# Side-chain replacements in a minibinder against a bacterial PPC domain-containing protein

Target, a bacterial PPC domain-containing protein: MWFFKPETFFLERLNHGADLLGSITEIFRQHRGRMGSFTAIGAVKKAHIAFYDQERKEYLDSVIDEPAEILSCVGNVSEVEGEISVHAHITLGYRDGIARGGHLLEGTEVFACELFGAILEGEVLCREFDDVTGLKLWKRE

Starting binder, 81 residues: MTFAEWLRENPPDPDDEISLLLQFSAYLRRLFRAGQRPRRLTEDEKDEAYEVVVAAYGDVDPDDLFGPRGRIARLQNQMLI

Structure prediction before any mutation:
Amino acid sequence: MWFFKPETFFLERLNHGADLLGSITEIFRQHRGRMGSFTAIGAVKKAHIAFYDQERKEYLDSVIDEPAEILSCVGNVSEVEGEISVHAHITLGYRDGIARGGHLLEGTEVFACELFGAILEGEVLCREFDDVTGLKLWKRE
Amino acid sequence: MTFAEWLRENPPDPDDEISLLLQFSAYLRRLFRAGQRPRRLTEDEKDEAYEVVVAAYGDVDPDDLFGPRGRIARLQNQMLI
């Protein structure tokens, strides 16, 4: 278990047409936020999401080329090999009232988005490969 | 098989921005199913893939795709966590 103090909180409006995950990554990098937590709401023009096949240990990605509401987008910021790594999941609402979602990937295009972020003060967590899951997880000492 | 070789066999749609990202995710999935561990592309692998991308799409800044803040680099990191 790791404890943090809030360094700063922020609100930001993301640009229309921008990549959702890329925008979040750049905001934290520009403000030197190596550890962070965030939520976002809004709408996307297109979504690129994935599901982790736990037996095969692989992501199965798909594109949903339809407008959607961002019902939730939640994630954290840490490091992989000394670089900022943003991990996010998204829940999307569609015109028929169906929700879809998954692991957020590059290629999710913003229509309108309002981001709340927290930059955290404390130990910088780094992700390393874990044989059991096949994923890069925060290392325990 | 390199990512450049994959792209030659599976050319992205030049009229669709996400097509290149989908080809990269498919390439990574092929590597995973062959038992290879996830890793970053080497500089030589990026250079070779960029030559194929330019031939298909025309003028594209290589840093926007393969640089440390580029779309391919972000997708690769995202598919490992």

The site on the target combined strand residues, including Glu58, Tyr59, Asp61 and His103, with a loop bearing Leu105 and Glu106. The binder addressed it mainly through helices 2 and 5. All structures and outcomes here were computed, and none was confirmed by experiment.

Each round altered the current lead, initially the starting binder, and a variant was carried forward only when it ranked higher.

## Round 1: Arg71 to lysine

Per the model, lysine in place of Arg71 left binding about level. In helix 5, the arginine had formed salt bridges with target Asp19 and Glu106, whereas lysine only rested against Glu106. Those bridges appeared dispensable in this setting.

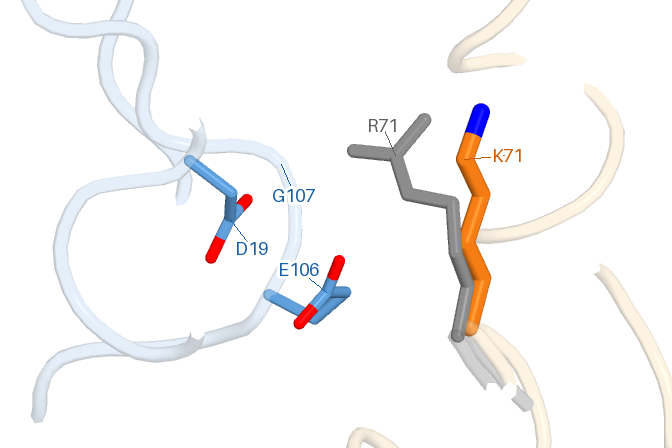
Lysine in place of Arg71 near target Asp19 and Glu106, with the old side chain gray, the new one orange and target residues blue. Dashes in these pictures mark polar contacts in a single prediction; the text counts only contacts that most of the models share.

## Round 2: Leu22 to valine, Leu80 to methionine

Benchmarked against the current lead, the variant with valine in place of Leu22 and methionine in place of Leu80 ranked higher for predicted binding and became the lead. In helix 2, Leu22 had lain against target His48 and Val63, while the shorter valine only grazed Val63. In helix 5, methionine kept the leucine's packing and backbone hydrogen bond with target Lys136. These contacts did not explain the gain, and neither replacement could be credited alone.

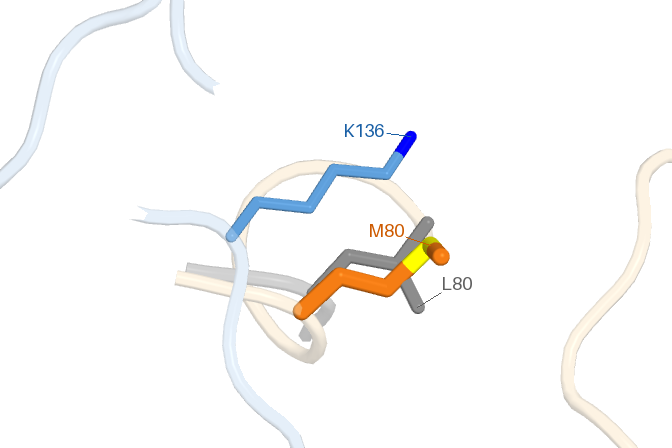
Methionine in place of Leu80 beside target Lys136.

## Round 3: Leu21 to alanine

The predicted consequence of alanine in place of the binder's Leu21 was greatly weakened binding. This helix 2 leucine had leaned on target Glu106, and with alanine the model could not place the binder reliably. Leucine's nonpolar bulk may have supported the interface or the binder's own fold.

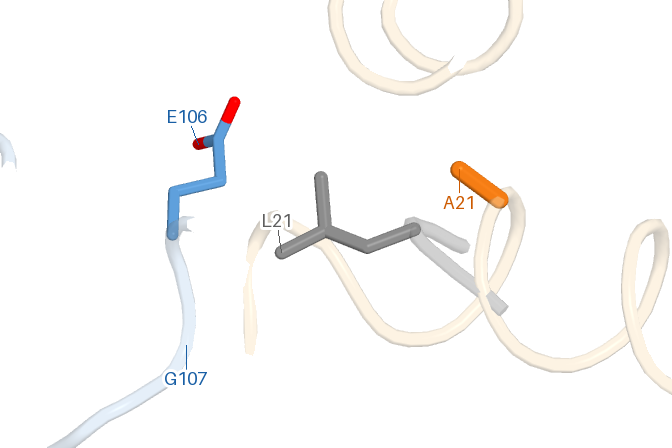
Alanine in place of binder Leu21 near target Glu106 and Gly107.

## Round 4: Glu5 to aspartate

With aspartate in place of Glu5, modelled binding moved neither up nor down appreciably. The replacement shortened a helix 1 side chain while keeping its charge, and neither residue had a lasting contact with the target.

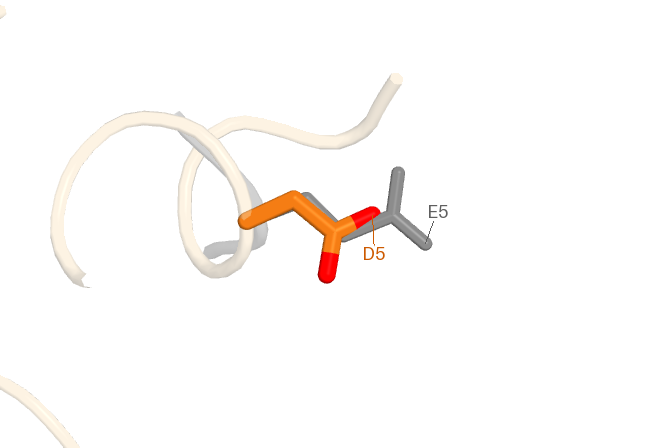
Aspartate in place of Glu5, with no target residue close enough to draw.

## Round 5: Arg40 to leucine

The variant with leucine in place of Arg40 ranked about equally with the current lead for predicted binding. This loop arginine had paired with target Glu81 but also sat near the positive target Lys136. Leucine engaged neither, so a lost attraction and a relieved repulsion may have cancelled.

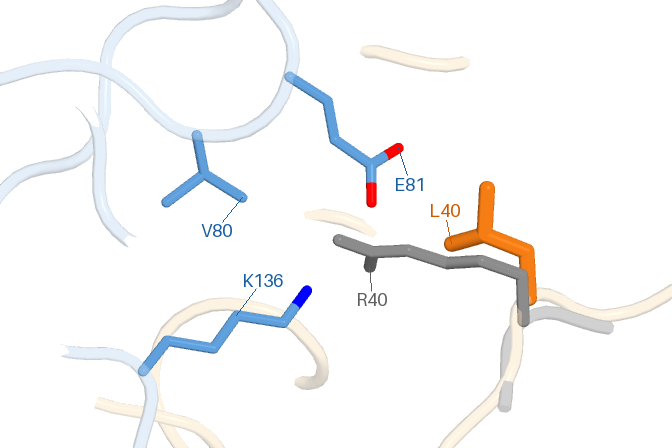
Leucine in place of Arg40 near target Val80, Glu81 and Lys136.

## Round 6: Leu75 to lysine

Lysine in place of Leu75 sharply weakened predicted binding. The helix 5 leucine had nestled against target Leu105 and Glu106, and lysine formed a salt bridge with target Asp61 instead. Binder Gln78 and Met80 found new contacts, while binder Phe32, Arg69 and Arg71 lost old ones. An ion pair was apparently a poor exchange for nonpolar packing here.

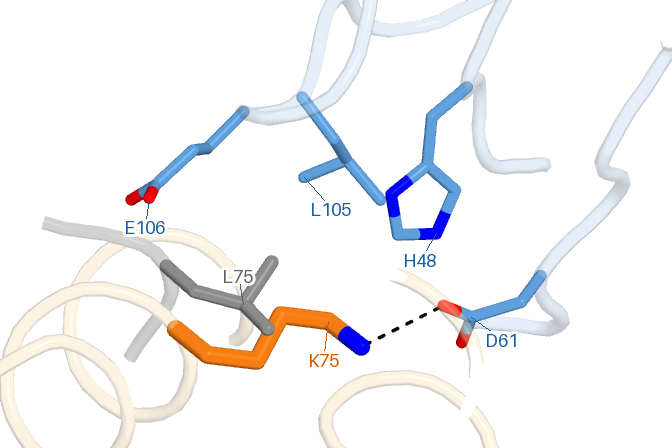
Lysine in place of Leu75 among target His48, Asp61, Leu105 and Glu106.

## Round 7: Ile18 to serine

Per the model, serine in place of Ile18 left binding essentially unchanged. In helix 2, isoleucine had covered target His48, Val63 and Gly107. Serine hydrogen-bonded to target Lys46, and binder Leu75 came to rest on target His48, which together may have offset the lost packing.

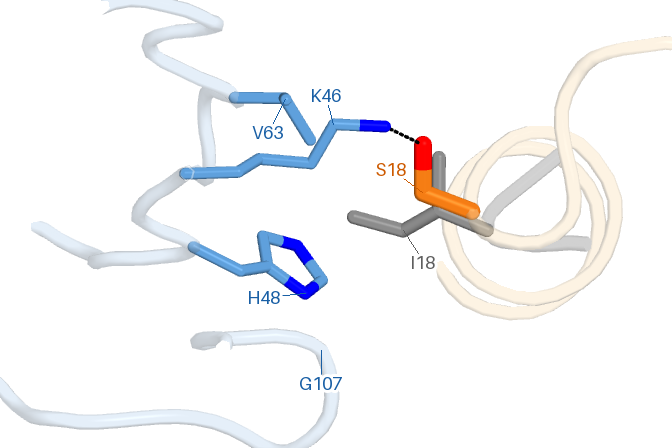
Serine in place of Ile18 near target Lys46, His48, Val63 and Gly107.

## Round 8: Arg29 to tyrosine

Set against the current lead, the variant with tyrosine in place of the binder's Arg29 ranked far lower for predicted binding. From helix 2, arginine had lain along target Glu58 and formed a salt bridge with target Asp61. Tyrosine kept the packing and hydrogen-bonded to target Arg56, but the bridge vanished, as did that between binder Arg33 and target Glu58. This acidic patch seemed to need a positive partner.

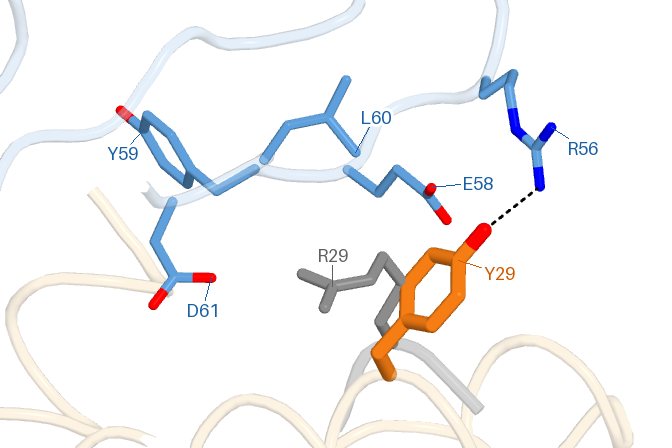
Tyrosine in place of binder Arg29 near target Arg56, Glu58 and Asp61.

## Round 9: Val52 to isoleucine

The computed consequence of isoleucine in place of Val52 was strengthened binding, and this variant became the lead. Neither residue, in helix 3, touched the target consistently, although binder Gln78 gained a hydrogen bond to target Glu106. The extra methylene may have adjusted packing within the binder, but the contacts gave no direct explanation.

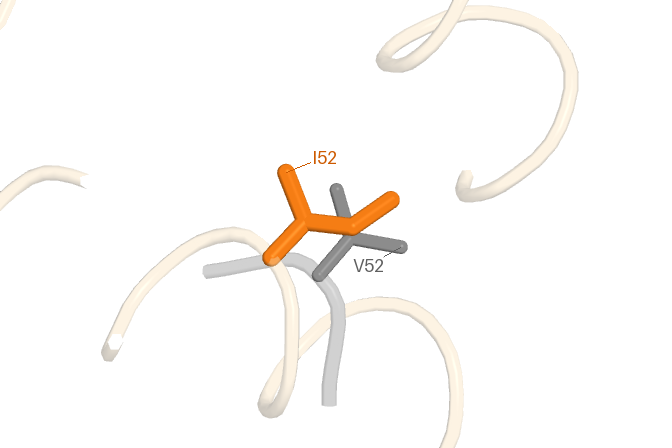
Isoleucine in place of Val52, with no target residue close enough to draw.

## Round 10: Gln78 to arginine

With arginine in place of Gln78, modelled binding fell steeply. The helix 5 glutamine had fitted against target Leu21, Leu105 and Glu106, hydrogen-bonding to Glu106 and, through its own backbone, to target His103. Arginine merely lay against target His87. Binder Met79 gained contact with target Leu105, but binder Leu75 lost touch with target Glu106. The niche probably suited a compact amide better than a larger side chain.

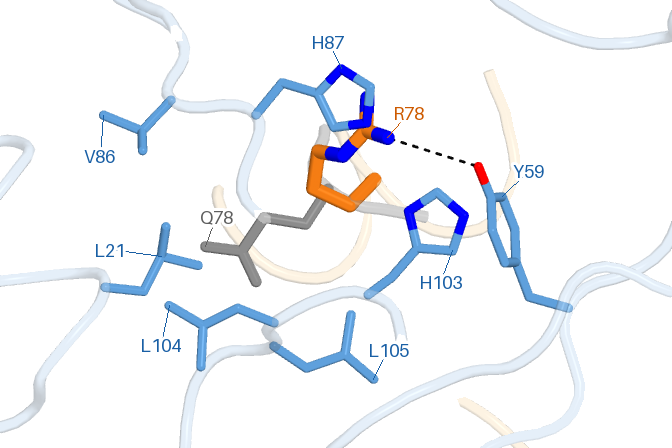
Arginine in place of Gln78 near target Leu21, His87, His103 and Leu105.

## Round 11: Arg69 to asparagine, Gln78 to tyrosine

The variant with asparagine in place of Arg69 and tyrosine in place of Gln78 ranked far below the current lead for predicted binding. In the loop, asparagine replaced a like-charge encounter with target Arg29 by a hydrogen bond, but gave up a salt bridge with target Glu83. Tyrosine retained much of the glutamine's packing and hydrogen-bonded to target Thr25 and the backbone of target Leu21, yet lost the hydrogen bonds to target Glu106. Binder Met80 also shifted from target Lys136 toward His87 and Arg127. Either replacement could have been responsible.

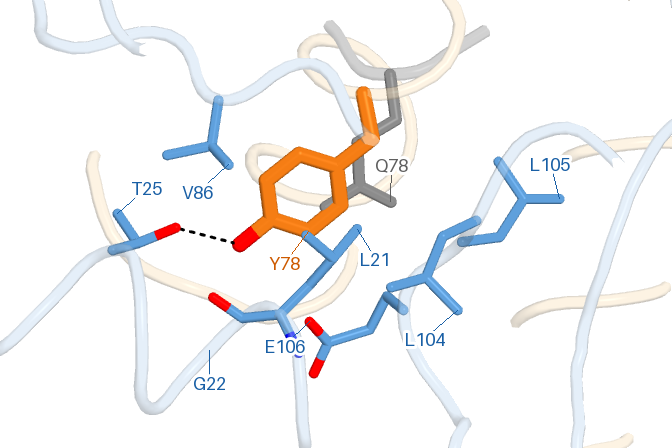
Tyrosine in place of Gln78 among target Leu21, Thr25, Val86, Leu105 and Glu106.

## Round 12: Arg29 to isoleucine, Arg71 to lysine

Isoleucine in place of binder Arg29, together with lysine in place of Arg71, weakened predicted binding. Isoleucine only brushed target Glu58, Tyr59 and Asp61, and lysine again lacked the bridges to target Asp19 and Glu106. Since Lys71 alone had been neutral in an earlier lead, the missing charge at position 29 was the likelier cause.

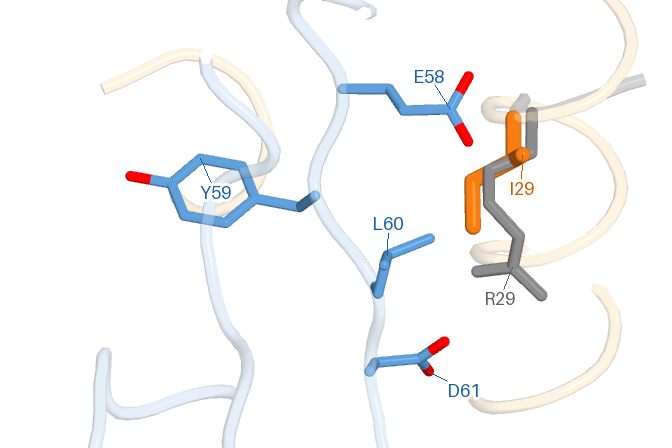
Isoleucine in place of binder Arg29 near target Glu58, Tyr59 and Asp61.

## Round 13: Ile18 and Gln78 to tyrosine

Per the model, tyrosine in place of both Ile18 and Gln78 sent binding sharply downward. No dependable arrangement of the complex emerged to compare with the isoleucine's packing around target His48 or the glutamine's bonds to target Glu106. Aromatic bulk may have crowded the interface, though neither replacement was tested alone.

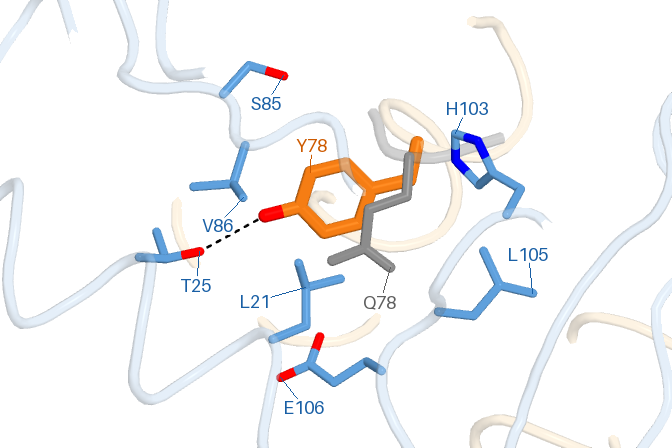
Tyrosine in place of Gln78 near target Leu21, Thr25, His103, Leu105 and Glu106.

## Round 14: Gln76 to asparagine

The variant with asparagine in place of Gln76 roughly matched the current lead in predicted binding. Neither amide, in helix 5, engaged the target persistently. Other contacts shifted without evident net effect: binder Asn77 gained a hydrogen bond to target Ser85, for example, while binder Arg69 lost its bridge to target Glu83.

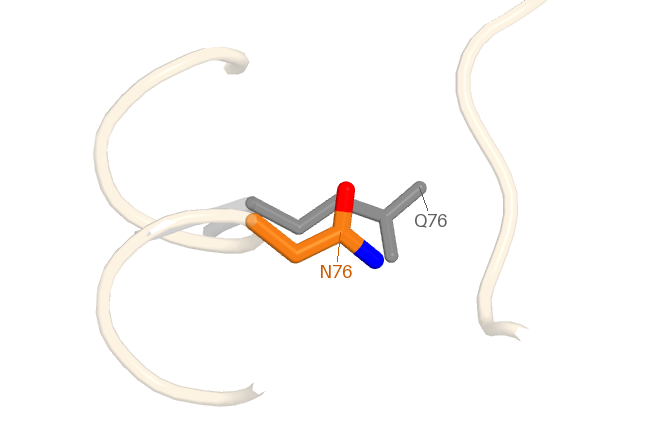
Asparagine in place of Gln76, with no target residue close enough to draw.

## Round 15: Phe32 to asparagine

The predicted consequence of asparagine in place of Phe32 was stronger binding, making this variant the lead. The helix 2 ring had rested on target Arg56, Lys57 and Glu58. Asparagine instead hydrogen-bonded to Glu58 and the Arg56 backbone, while binder Arg29 gained a hydrogen bond to the backbone of target Tyr59. A small amide plausibly complemented this charged stretch better than a nonpolar ring.

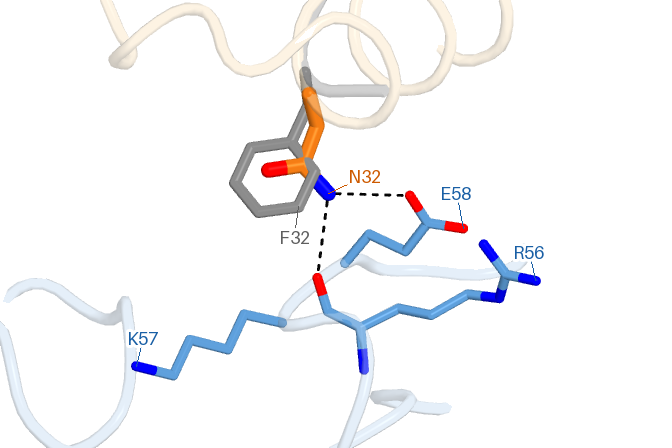
Asparagine in place of Phe32 beside target Arg56, Lys57 and Glu58.

## Round 16: Leu21 and Arg37 to lysine

With lysine in place of both binder Leu21 and Arg37, modelled binding declined. Lys21 only skimmed target His48 and Glu106. In the loop, Lys37 lost the arginine's packing on target Phe129 and its salt bridge with target Asp131. Binder Arg40 and Arg71 also lost bridges, and the cost could not be divided between the replacements.

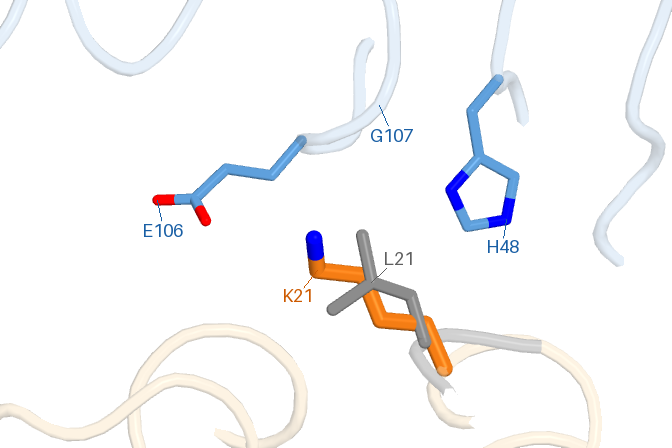
Lysine in place of binder Leu21 near target His48, Glu106 and Gly107.

## Round 17: Leu21 to arginine, Arg69 to glutamine

Compared with the current lead, the variant with arginine in place of binder Leu21 and glutamine in place of Arg69 ranked much lower for predicted binding. Arg21 lay against target Glu106 and Gly107 without forming a salt bridge, and Gln69 reduced the bridge with target Glu83 to a hydrogen bond. Binder Arg71 lost its hold on target Asp19 and Glu106. The result fitted a preference for leucine at position 21, although Gln69 may have contributed.

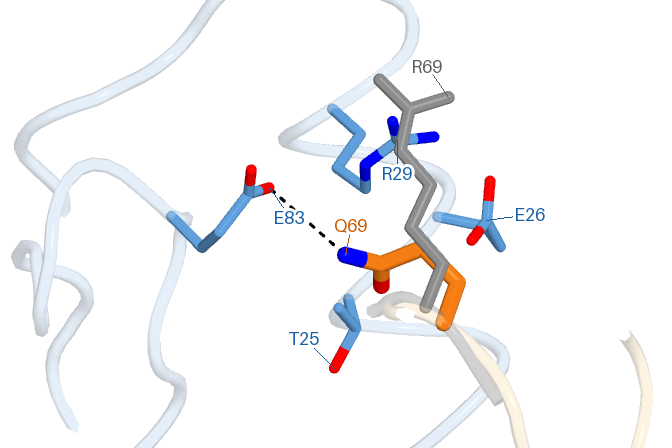
Glutamine in place of Arg69 near target Thr25, Glu26, Arg29 and Glu83.

## Round 18: Asp16 to glutamine

Glutamine in place of Asp16 largely preserved predicted binding. The loop aspartate's salt bridge with target Lys46 disappeared, while binder Arg74 settled against target Gly22. The bridge seemed to add little.

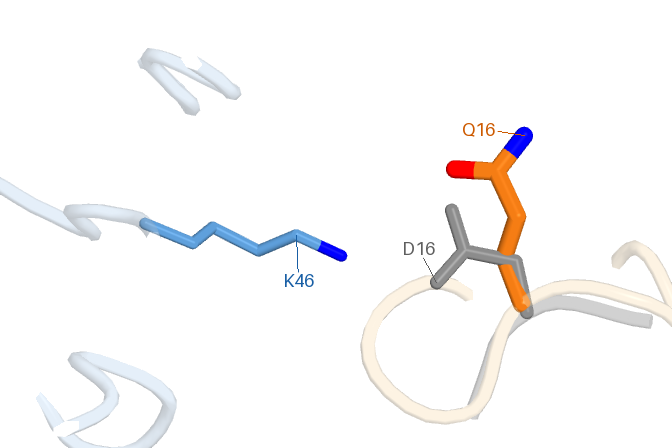
Glutamine in place of Asp16 near target Lys46.

## The resulting design

The best design was the lead from round 15, carrying Val22, Asn32, Ile52 and Met80. Its interface was modelled with confidence, and its predicted binding ranked far above the starting binder's.

Final binder: MTFAEWLRENPPDPDDEISLLVQFSAYLRRLNRAGQRPRRLTEDEKDEAYEIVVAAYGDVDPDDLFGPRGRIARLQNQMMI

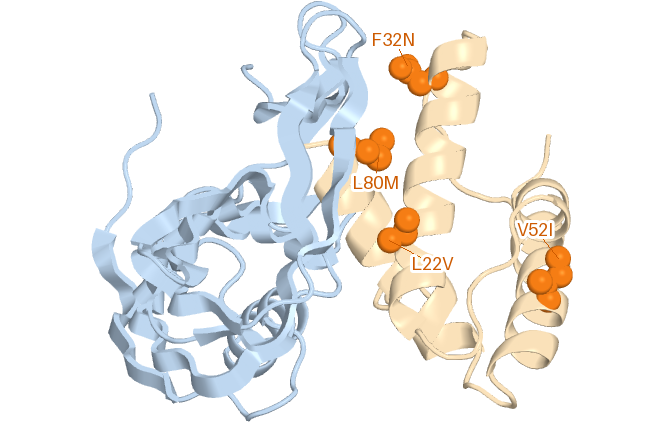
The final complex, with the target pale blue, the binder pale orange and side chains that differ from the start as orange spheres.

## What the target wanted from a binder

Around target Leu105 and Glu106, the predictions favored leucines at binder positions 21 and 75 and glutamine at 78, combining nonpolar packing with compact hydrogen bonding. Along the target stretch from Arg56 to Asp61, they favored arginine at binder position 29 and a small polar amide at 32. Isoleucine at 52 helped from outside the interface, and Val22 and Met80 were supported only as a pair.

The predictions argued against alanine at binder position 21, lysine at 75, arginine at 78 and loss of the positive charge at 29. Positive residues at 21 and tyrosine at 78 also fared poorly, though only in combined replacements. Salt bridges from binder positions 16, 40 and 71 could each be lost at little predicted cost, so an ion pair's value depended on where it sat.